Side-chain changes in a minibinder against an Elizabethkingia NTF2 family protein

The chemical problem was to cover an exposed, largely hydrophobic stretch of β-sheet and a neighbouring helix while accommodating the charged side chains and free backbone groups scattered across them. This site belongs to a nuclear transport factor 2 (NTF2) family protein from Elizabethkingia, and the binder was a 78-residue helical miniprotein. All structures and outcomes here were predicted by a model, and none was measured.

Target sequence: MLDLLLHDDLLFIIPTGEVITKEQDLKNYKDRIIEIEELIPETESLNIIEDTAVITLTIVLKGKFRGNSFETQYRYIRFWKSIENELKVIGGSCIPSIALTE

Starting binder: EEEEEEEEDEEDAEEYRRALRRLQRRLREAGGDWKVIEKNFIEAMRLFTEARRRRNRRAQRILQQYLQKLEQKLFIHQ

Predicted complex (target, then binder):
Amino acid sequence: MLDLLLHDDLLFIIPTGEVITKEQDLKNYKDRIIEIEELIPETESLNIIEDTAVITLTIVLKGKFRGNSFETQYRYIRFWKSIENELKVIGGSCIPSIALTE
Amino acid sequence: EEEEEEEEDEEDAEEYRRALRRLQRRLREAGGDWKVIEKNFIEAMRLFTEARRRRNRRAQRILQQYLQKLEQKLFIHQ
Repeated sequence: MLDLLLHDDLLFIIPTGEVITKEQDLKNYKDRIIEIEELIPETESLNIIEDTAVITLTIVLKGKFRGNSFETQYRYIRFWKSIENELKVIGGSCIPSIALTE
Repeated sequence: EEEEEEEEDEEDAEEYRRALRRLQRRLREAGGDWKVIEKNFIEAMRLFTEARRRRNRRAQRILQQYLQKLEQKLFIHQ
């Protein structure tokens, strides 16, 4: 499923500051040791530029890491491109963020 | 006379609401199949671009909200 939505040549920057490829992104996803209990996305902004959607969103991720509960918030930007009637993620970045709940 | 960027241009936005209702119906009839989500996303992108060229801010907002909803569905399927 996930690999069908990712462009083969995508580049992504993860919270560590590393630039990763599609292959690395899929491997990291498969190797995760985090038990995800709740994922709450909230889209912030969306712009359309020709065949590309530029989207920012915030997610709240709740789960357990080795039995210890955690809750963290990430802020994403992602670029979705329409290519031959298929929609592909061609790049993006993810940073940790402090919730602006107040 | 300055043409105001009114948030509510009911007649112009209604055209886009009808198009959106067709997309939503197609997705419901397909049982939420992700390939139809993908197709609707691409089509809504084209509608958004048209609404922007026509300076219909109400339609832009409606389509933006639909695109955001579809992206969330695609994100969760990742």

At the start, the binder's second helix laid Trp34, Phe41, Met45 and Phe48 across target residues including Leu5, Leu87, Ala53 and Ile48. Its third helix ran along the sheet, where binder Glu71 formed a salt bridge with target Arg78. A script chose the changes, applying each set to the running best.

Candidate 1 was L67W, at a third-helix leucine that lay against target Leu46 and Ile48. Predicted affinity decreased sharply. The tryptophan reached target Leu46, Ala53 and Ile55, but the pose shifted and binder Gln64 lost its hydrogen bond to the target backbone. The indole was probably too bulky for the original fit.

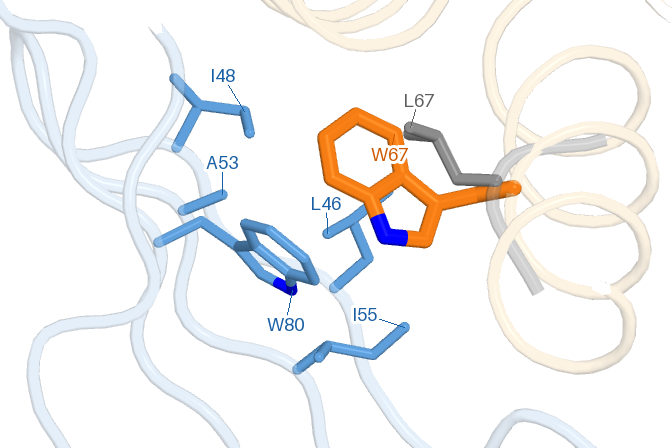
L67W near target Leu46, Ile48, Ala53 and Ile55, with the old side chain gray, the new one orange and target residues blue. These views use one predicted model apiece and draw its polar contacts as dashes; the text follows the consensus of the predictions, so the two can differ.

Candidate 2, H77M, changed a histidine in the binder's tail that touched target Met1. It ranked higher and became the running best. The methionine settled among target Arg32, Ile36, Leu39, Ile59 and Leu61, with a backbone hydrogen bond to Arg32. A flexible, nonpolar side chain seemed to suit this mostly aliphatic patch.

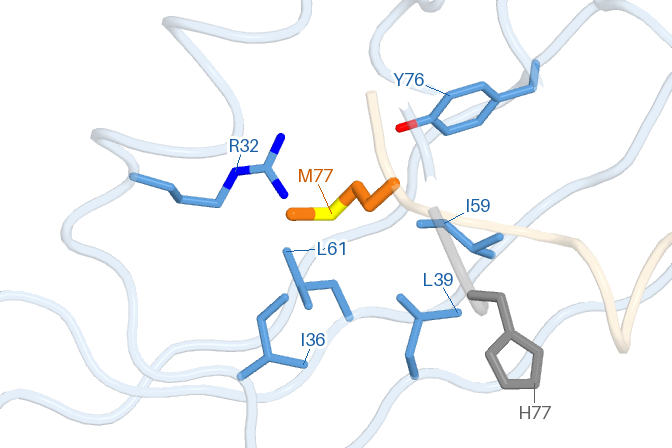
H77M with target Arg32, Ile36, Leu39, Ile59 and Leu61.

Candidate 3, M77N, replaced that methionine, then resting in the patch around target Ile36 and Leu39. Computed binding went down. The asparagine only grazed target Met1, and binder Ile76 left target Leu2 and Tyr29. A short polar amide presumably had little to offer the hydrophobic patch.

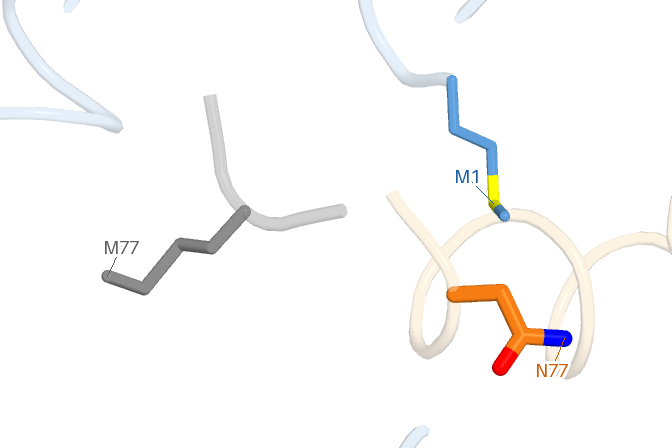
M77N with target Met1, the old binder overlaid on the new pose.

Candidate 4 was E71D+F75M. Binder Glu71 touched target Ile55 and Trp80 and paired with Arg78, while binder Phe75 covered target Leu39, Leu57, Ile59, Tyr76 and Arg78. The modelled interaction got stronger, and both changes were carried forward. The aspartate kept the salt bridge and hydrogen-bonded to target Trp80, and the methionine retained the three aliphatic partners. Smaller side chains may have let the helix sit better, although neither change was tested alone.

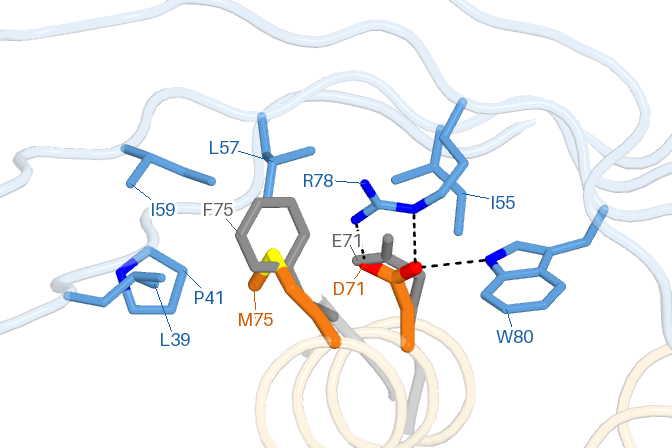
E71D+F75M with target Leu39, Ile55, Leu57, Ile59, Arg78 and Trp80.

Candidate 5, I42R+Q78R, altered an isoleucine lying on target Ser82 and Asn85 through Leu87, and a terminal glutamine contacting target Leu2 and Tyr29. Predicted affinity was lower. Binder Arg42 bonded to the backbone of target Asn85 but gave up Glu86 and Leu87, while the terminal arginine paired with target Asp25. The new polar contacts apparently did not repay what was lost.

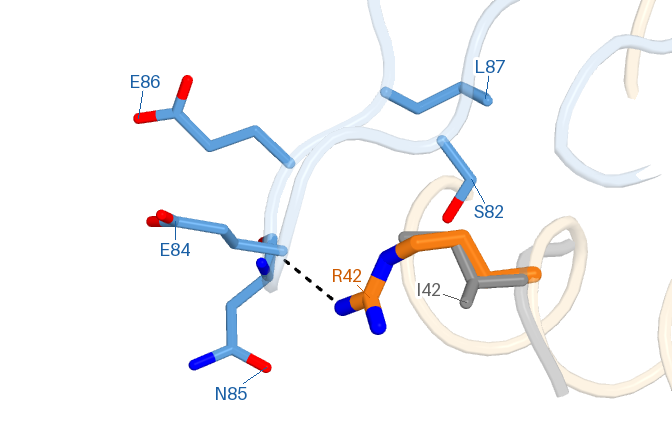
I42R beside target Ser82, Asn85, Glu86 and Leu87.

In candidate 6, D71N replaced the aspartate that touched target Ile55 and bonded to Arg78 and Trp80. The design ranked far lower. Asparagine preserved the packing and the hydrogen bond, losing only the salt bridge. Because the two side chains are nearly the same shape, this pointed strongly to the negative charge.

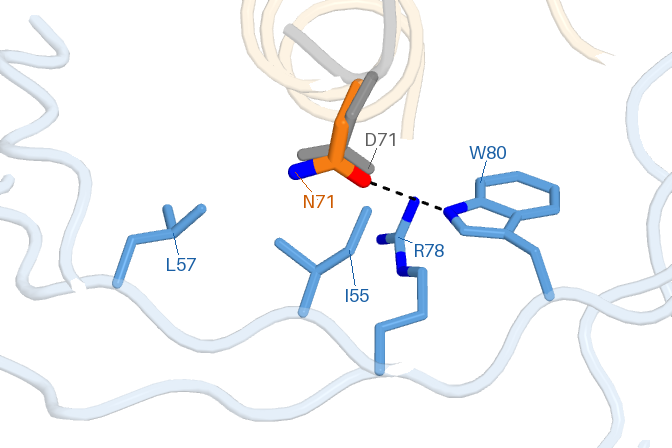
D71N with target Ile55, Arg78 and Trp80.

Candidate 7 combined E38R+L67E. Binder Glu38 had touched target Glu86 and bonded to the Leu87 backbone, and binder Leu67 had rested on target Leu46 and Ile48. Computed binding went down steeply. The binder could not be placed reliably, so no new contacts could be read. Putting a charge against hydrophobic sheet residues was one plausible cost.

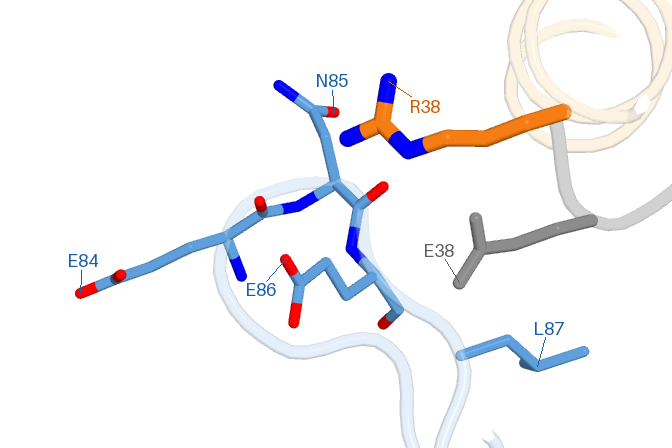
E38R laid onto the earlier design's pose, near target Glu86 and Leu87.

Candidate 8, E38S+Q68V, changed the same glutamate at target Leu87, along with a glutamine lying on target Thr43 and Leu46. Predicted affinity was about the same, and the running best stayed. The serine touched target Leu87 without the hydrogen bond, and the valine met target Glu44. Both positions seemed tolerant, unless their effects cancelled.

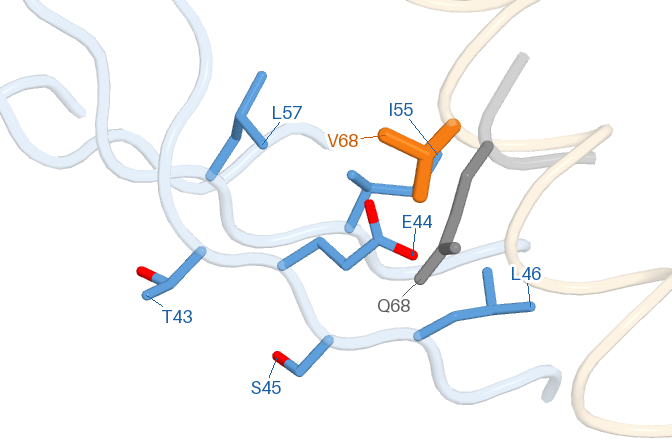
Q68V with target Thr43, Glu44 and Leu46.

Candidate 9 was R52I, at a second-helix arginine hydrogen-bonded to the backbone of target Ile48. The modelled interaction got much weaker. Isoleucine found no lasting partner, and binder Gln64 also lost its bond to the target backbone. The arginine probably secured the edge of the sheet, which takes both reach and a hydrogen-bond donor.

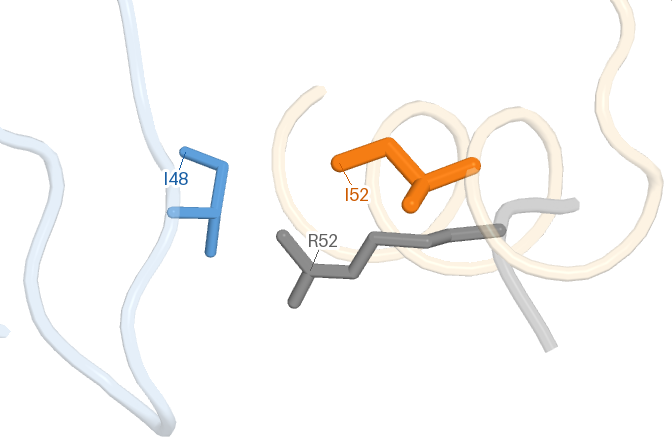
R52I near target Ile48.

Candidate 10 was F41Y+M45L, in the second helix. Binder Phe41 sat on target Ala53, Trp80 and Leu87, and binder Met45 on target Ile48 and Asp51 through Ala53. It ranked far lower. No trustworthy pose emerged, so a buried hydroxyl or a poorly fitting branched side chain remained only possible explanations.

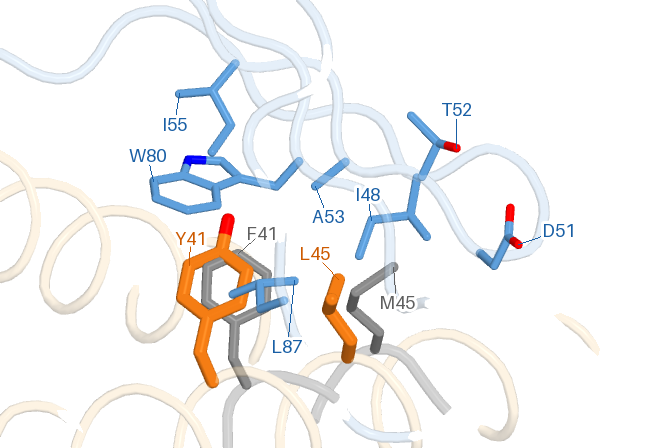
F41Y+M45L with target Ile48, Ala53, Trp80 and Leu87.

Candidate 11 was I37A+Q64R. Binder Ile37 had no consistent target contact, while binder Gln64 touched target Leu46 and bonded to its backbone. Predicted affinity increased, making this the running best. The alanine also stayed clear of the target, and the arginine repeated the glutamine's contacts. Farther along, binder Met75 moved from target Leu57 and Ile59 to Arg78 and Trp80, and binder Ile76 gained target Leu39. Contacts at the changed positions did not explain the gain.

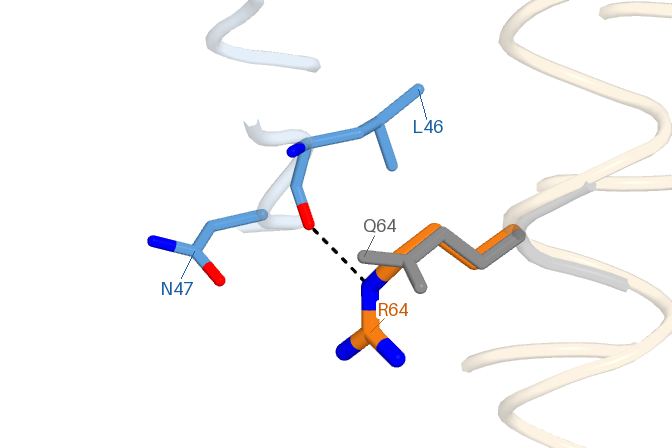
Q64R beside target Leu46 and Asn47.

Candidate 12, D71E+L74I, lengthened the acid paired with target Arg78 and replaced a leucine touching target Leu5 and Trp80. Computed binding went down by a wide margin. The glutamate kept both polar bonds, but binder Ile74 and Phe41 no longer reached target Trp80. Poorer packing around that ring was a likely cause, though either change could have contributed.

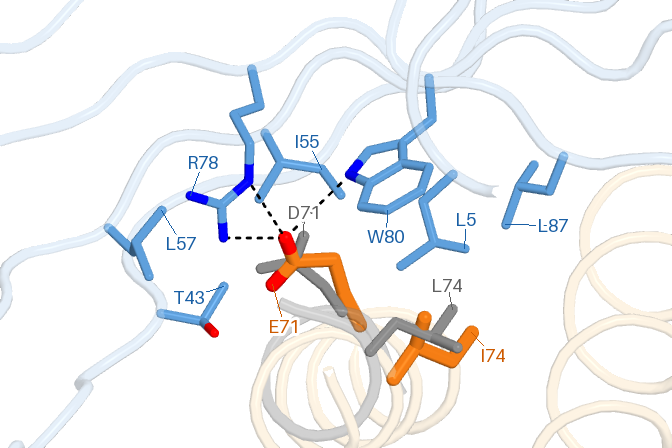
D71E+L74I with target Leu5, Ile55, Arg78 and Trp80.

In candidate 13, E38S+M75Y, the old glutamate bonded to the backbone of target Leu87, and the old methionine touched target Leu2, Arg78 and Trp80. The ranking was essentially unchanged, and neither change was kept. The tyrosine added target Val89 to the methionine's partners, and the serine again lacked the hydrogen bond. There appeared to be room for a ring, with no clear benefit.

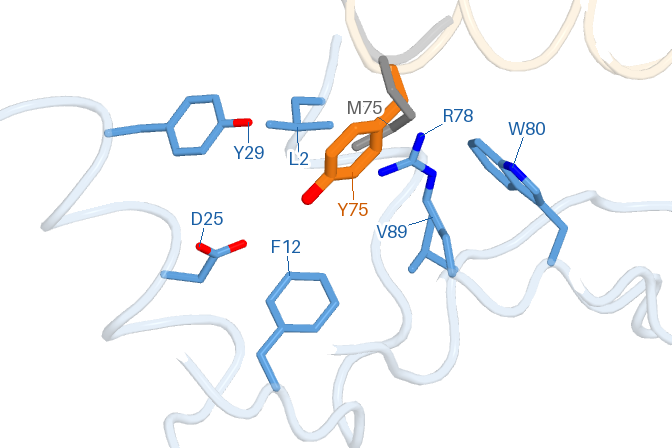
M75Y among target Leu2, Arg78, Trp80 and Val89.

Candidate 14, F48L+D71L, replaced a phenylalanine resting on target Ile48 and the aspartate bonded to target Arg78 and Trp80. Predicted affinity was much lower. Binder Leu48 still touched target Ile48, while binder Leu71 met target Thr43, Ile55 and Trp80 with no polar bonds. Given the D71N result, the missing charge was the likelier cause.

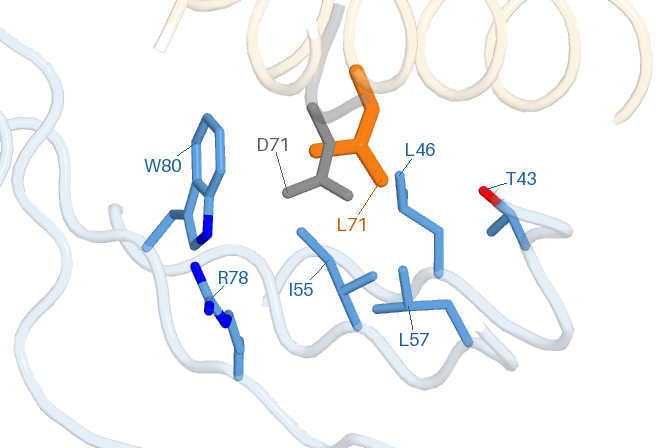
D71L with target Thr43, Ile55, Arg78 and Trp80.

Candidate 15 was F48G+I76R, where the phenylalanine covered target Ile48 and the isoleucine covered target Leu39, Pro41 and Ile59. The modelled interaction got weaker. The glycine scarcely reached target Ile48, and the arginine held no stable contact. Both changes removed hydrophobic packing, and glycine may also have loosened the helix.

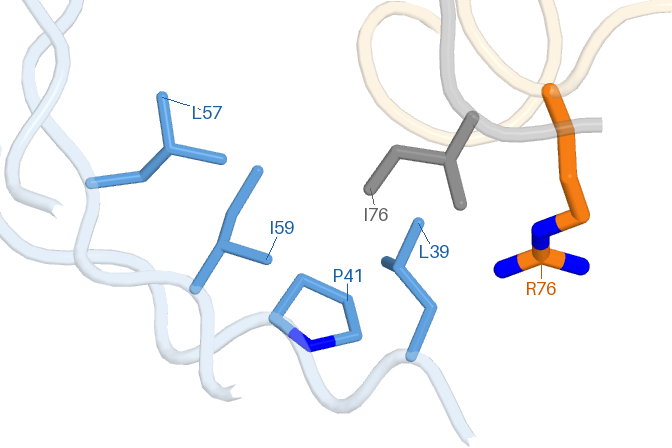
I76R near target Leu39, Pro41 and Ile59.

Candidate 16, M45L+R52W, changed the methionine spanning target Ile48 and Asp51 through Ala53, and the arginine bonded to the target Ile48 backbone. Predicted affinity decreased greatly. The leucine kept only Ile48, and the tryptophan did not settle on the target. Losing the arginine might have been enough, as R52I suggested, so the leucine's share was uncertain.

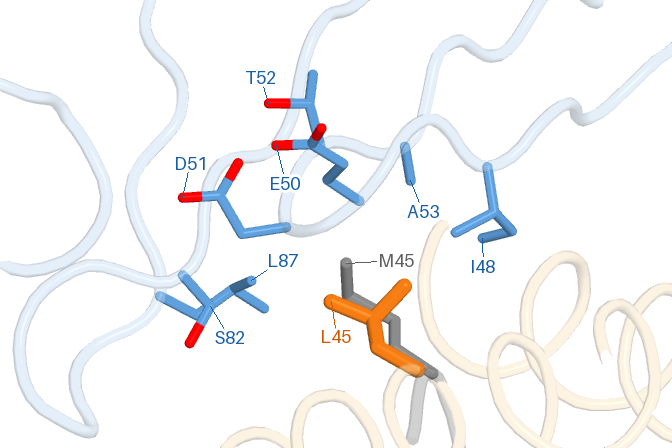
M45L with target Ile48, Asp51, Thr52 and Ala53.

Candidate 17 was Q72I, at a third-helix glutamine touching target Pro41. It ranked lower. The isoleucine kept that contact, but binder Ile76 lost target Pro41 and Ile59. The β-branched side chain may have disturbed the packing one helical turn away.

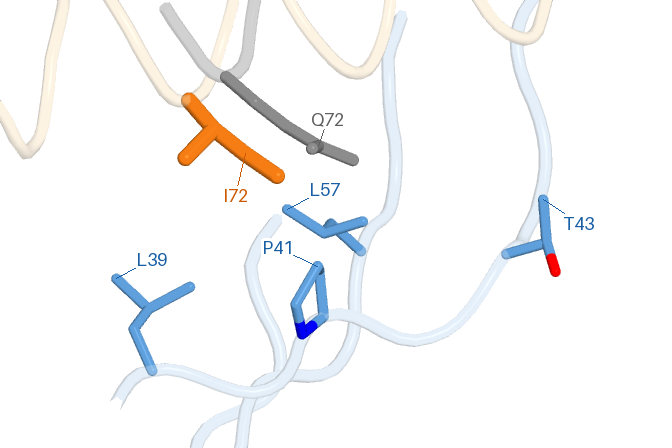
Q72I beside target Leu39, Pro41 and Thr43.

Candidate 18, D71Y, put a ring in place of the aspartate that contacted target Ile55, Arg78 and Trp80. Computed binding went down sharply. The tyrosine added target Leu57 and still hydrogen-bonded to Trp80, but the salt bridge was gone and binder Leu74 came off target Leu5 and Trp80. Extra surface apparently could not replace the charge, and probably crowded its neighbours.

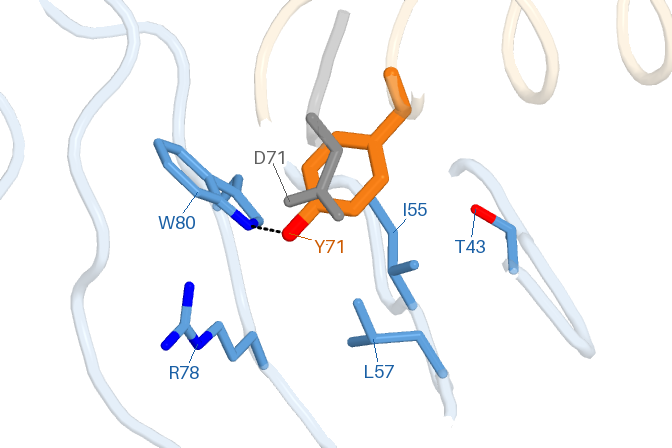
D71Y with target Ile55, Leu57, Arg78 and Trp80.

Candidate 19 was F41Y+M75F. The phenylalanine had touched target Ala53, Trp80 and Leu87, and the methionine target Leu2, Arg78 and Trp80. The modelled interaction got far weaker. In a shifted pose, binder Tyr41 missed target Trp80, binder Phe75 lay toward target Leu39 and Ile59, and binder Asp71 lost its salt bridge. Earlier running bests had carried Phe75, which cast suspicion on the tyrosine, but F41Y was never isolated.

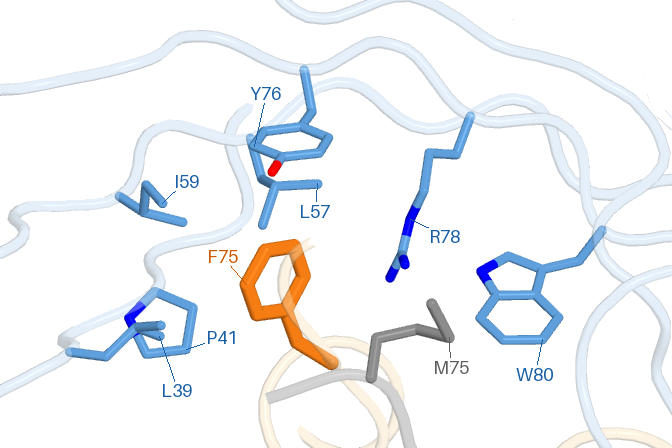
M75F with target Leu39, Pro41, Leu57, Ile59, Tyr76 and Arg78.

The overall best was candidate 11, carrying I37A+Q64R+E71D+F75M+H77M. It ranked far higher than the start, and its interface was predicted with confidence.

Final binder: EEEEEEEEDEEDAEEYRRALRRLQRRLREAGGDWKVAEKNFIEAMRLFTEARRRRNRRAQRILRQYLQKLDQKLMIMQ

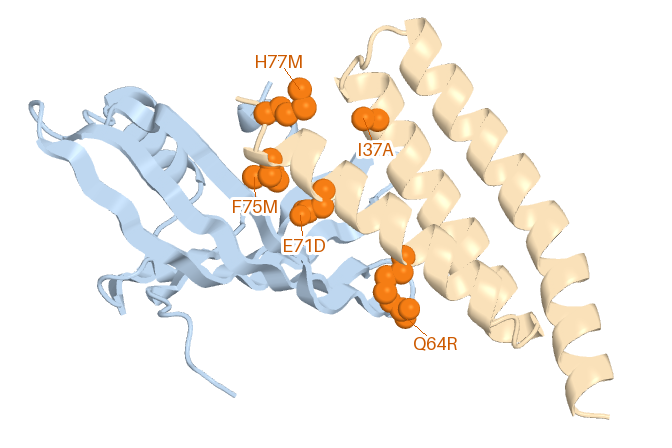
The final complex, with the target pale blue, the binder pale orange and side chains that differ from the start as orange spheres.

The predictions most clearly favored a negative charge at binder position 71, where aspartate paired with target Arg78 and hydrogen-bonded to Trp80. Every neutral replacement ranked far lower. They also favored long hydrogen-bond donors along the sheet edge, chiefly binder Arg52 at the backbone of target Ile48, with arginine or glutamine at binder position 64 reaching the backbone of target Leu46.

Around these polar anchors, the favored surface was hydrophobic. Binder Trp34 and Leu74 covered target Leu5, binder Phe41 met target Trp80, binder Met45 and Phe48 flanked target Ile48, binder Leu67 lay on target Leu46, and binder Ile76 covered target Leu39 and Ile59. Much of this evidence came from paired changes or from contacts alone. Methionine was preferred at binder position 77, although it held no steady contact in the final model, while positions 38, 68 and 75 allowed some variety.

The predictions argued against tryptophan at binder position 67, isoleucine at 72 and asparagine at 77, and, less directly, against tyrosine at 41, leucine at 45 and charges at 42, 67 or 76. Above all, they disfavored trading the acid at 71 or the arginine at 52 for more hydrophobic surface.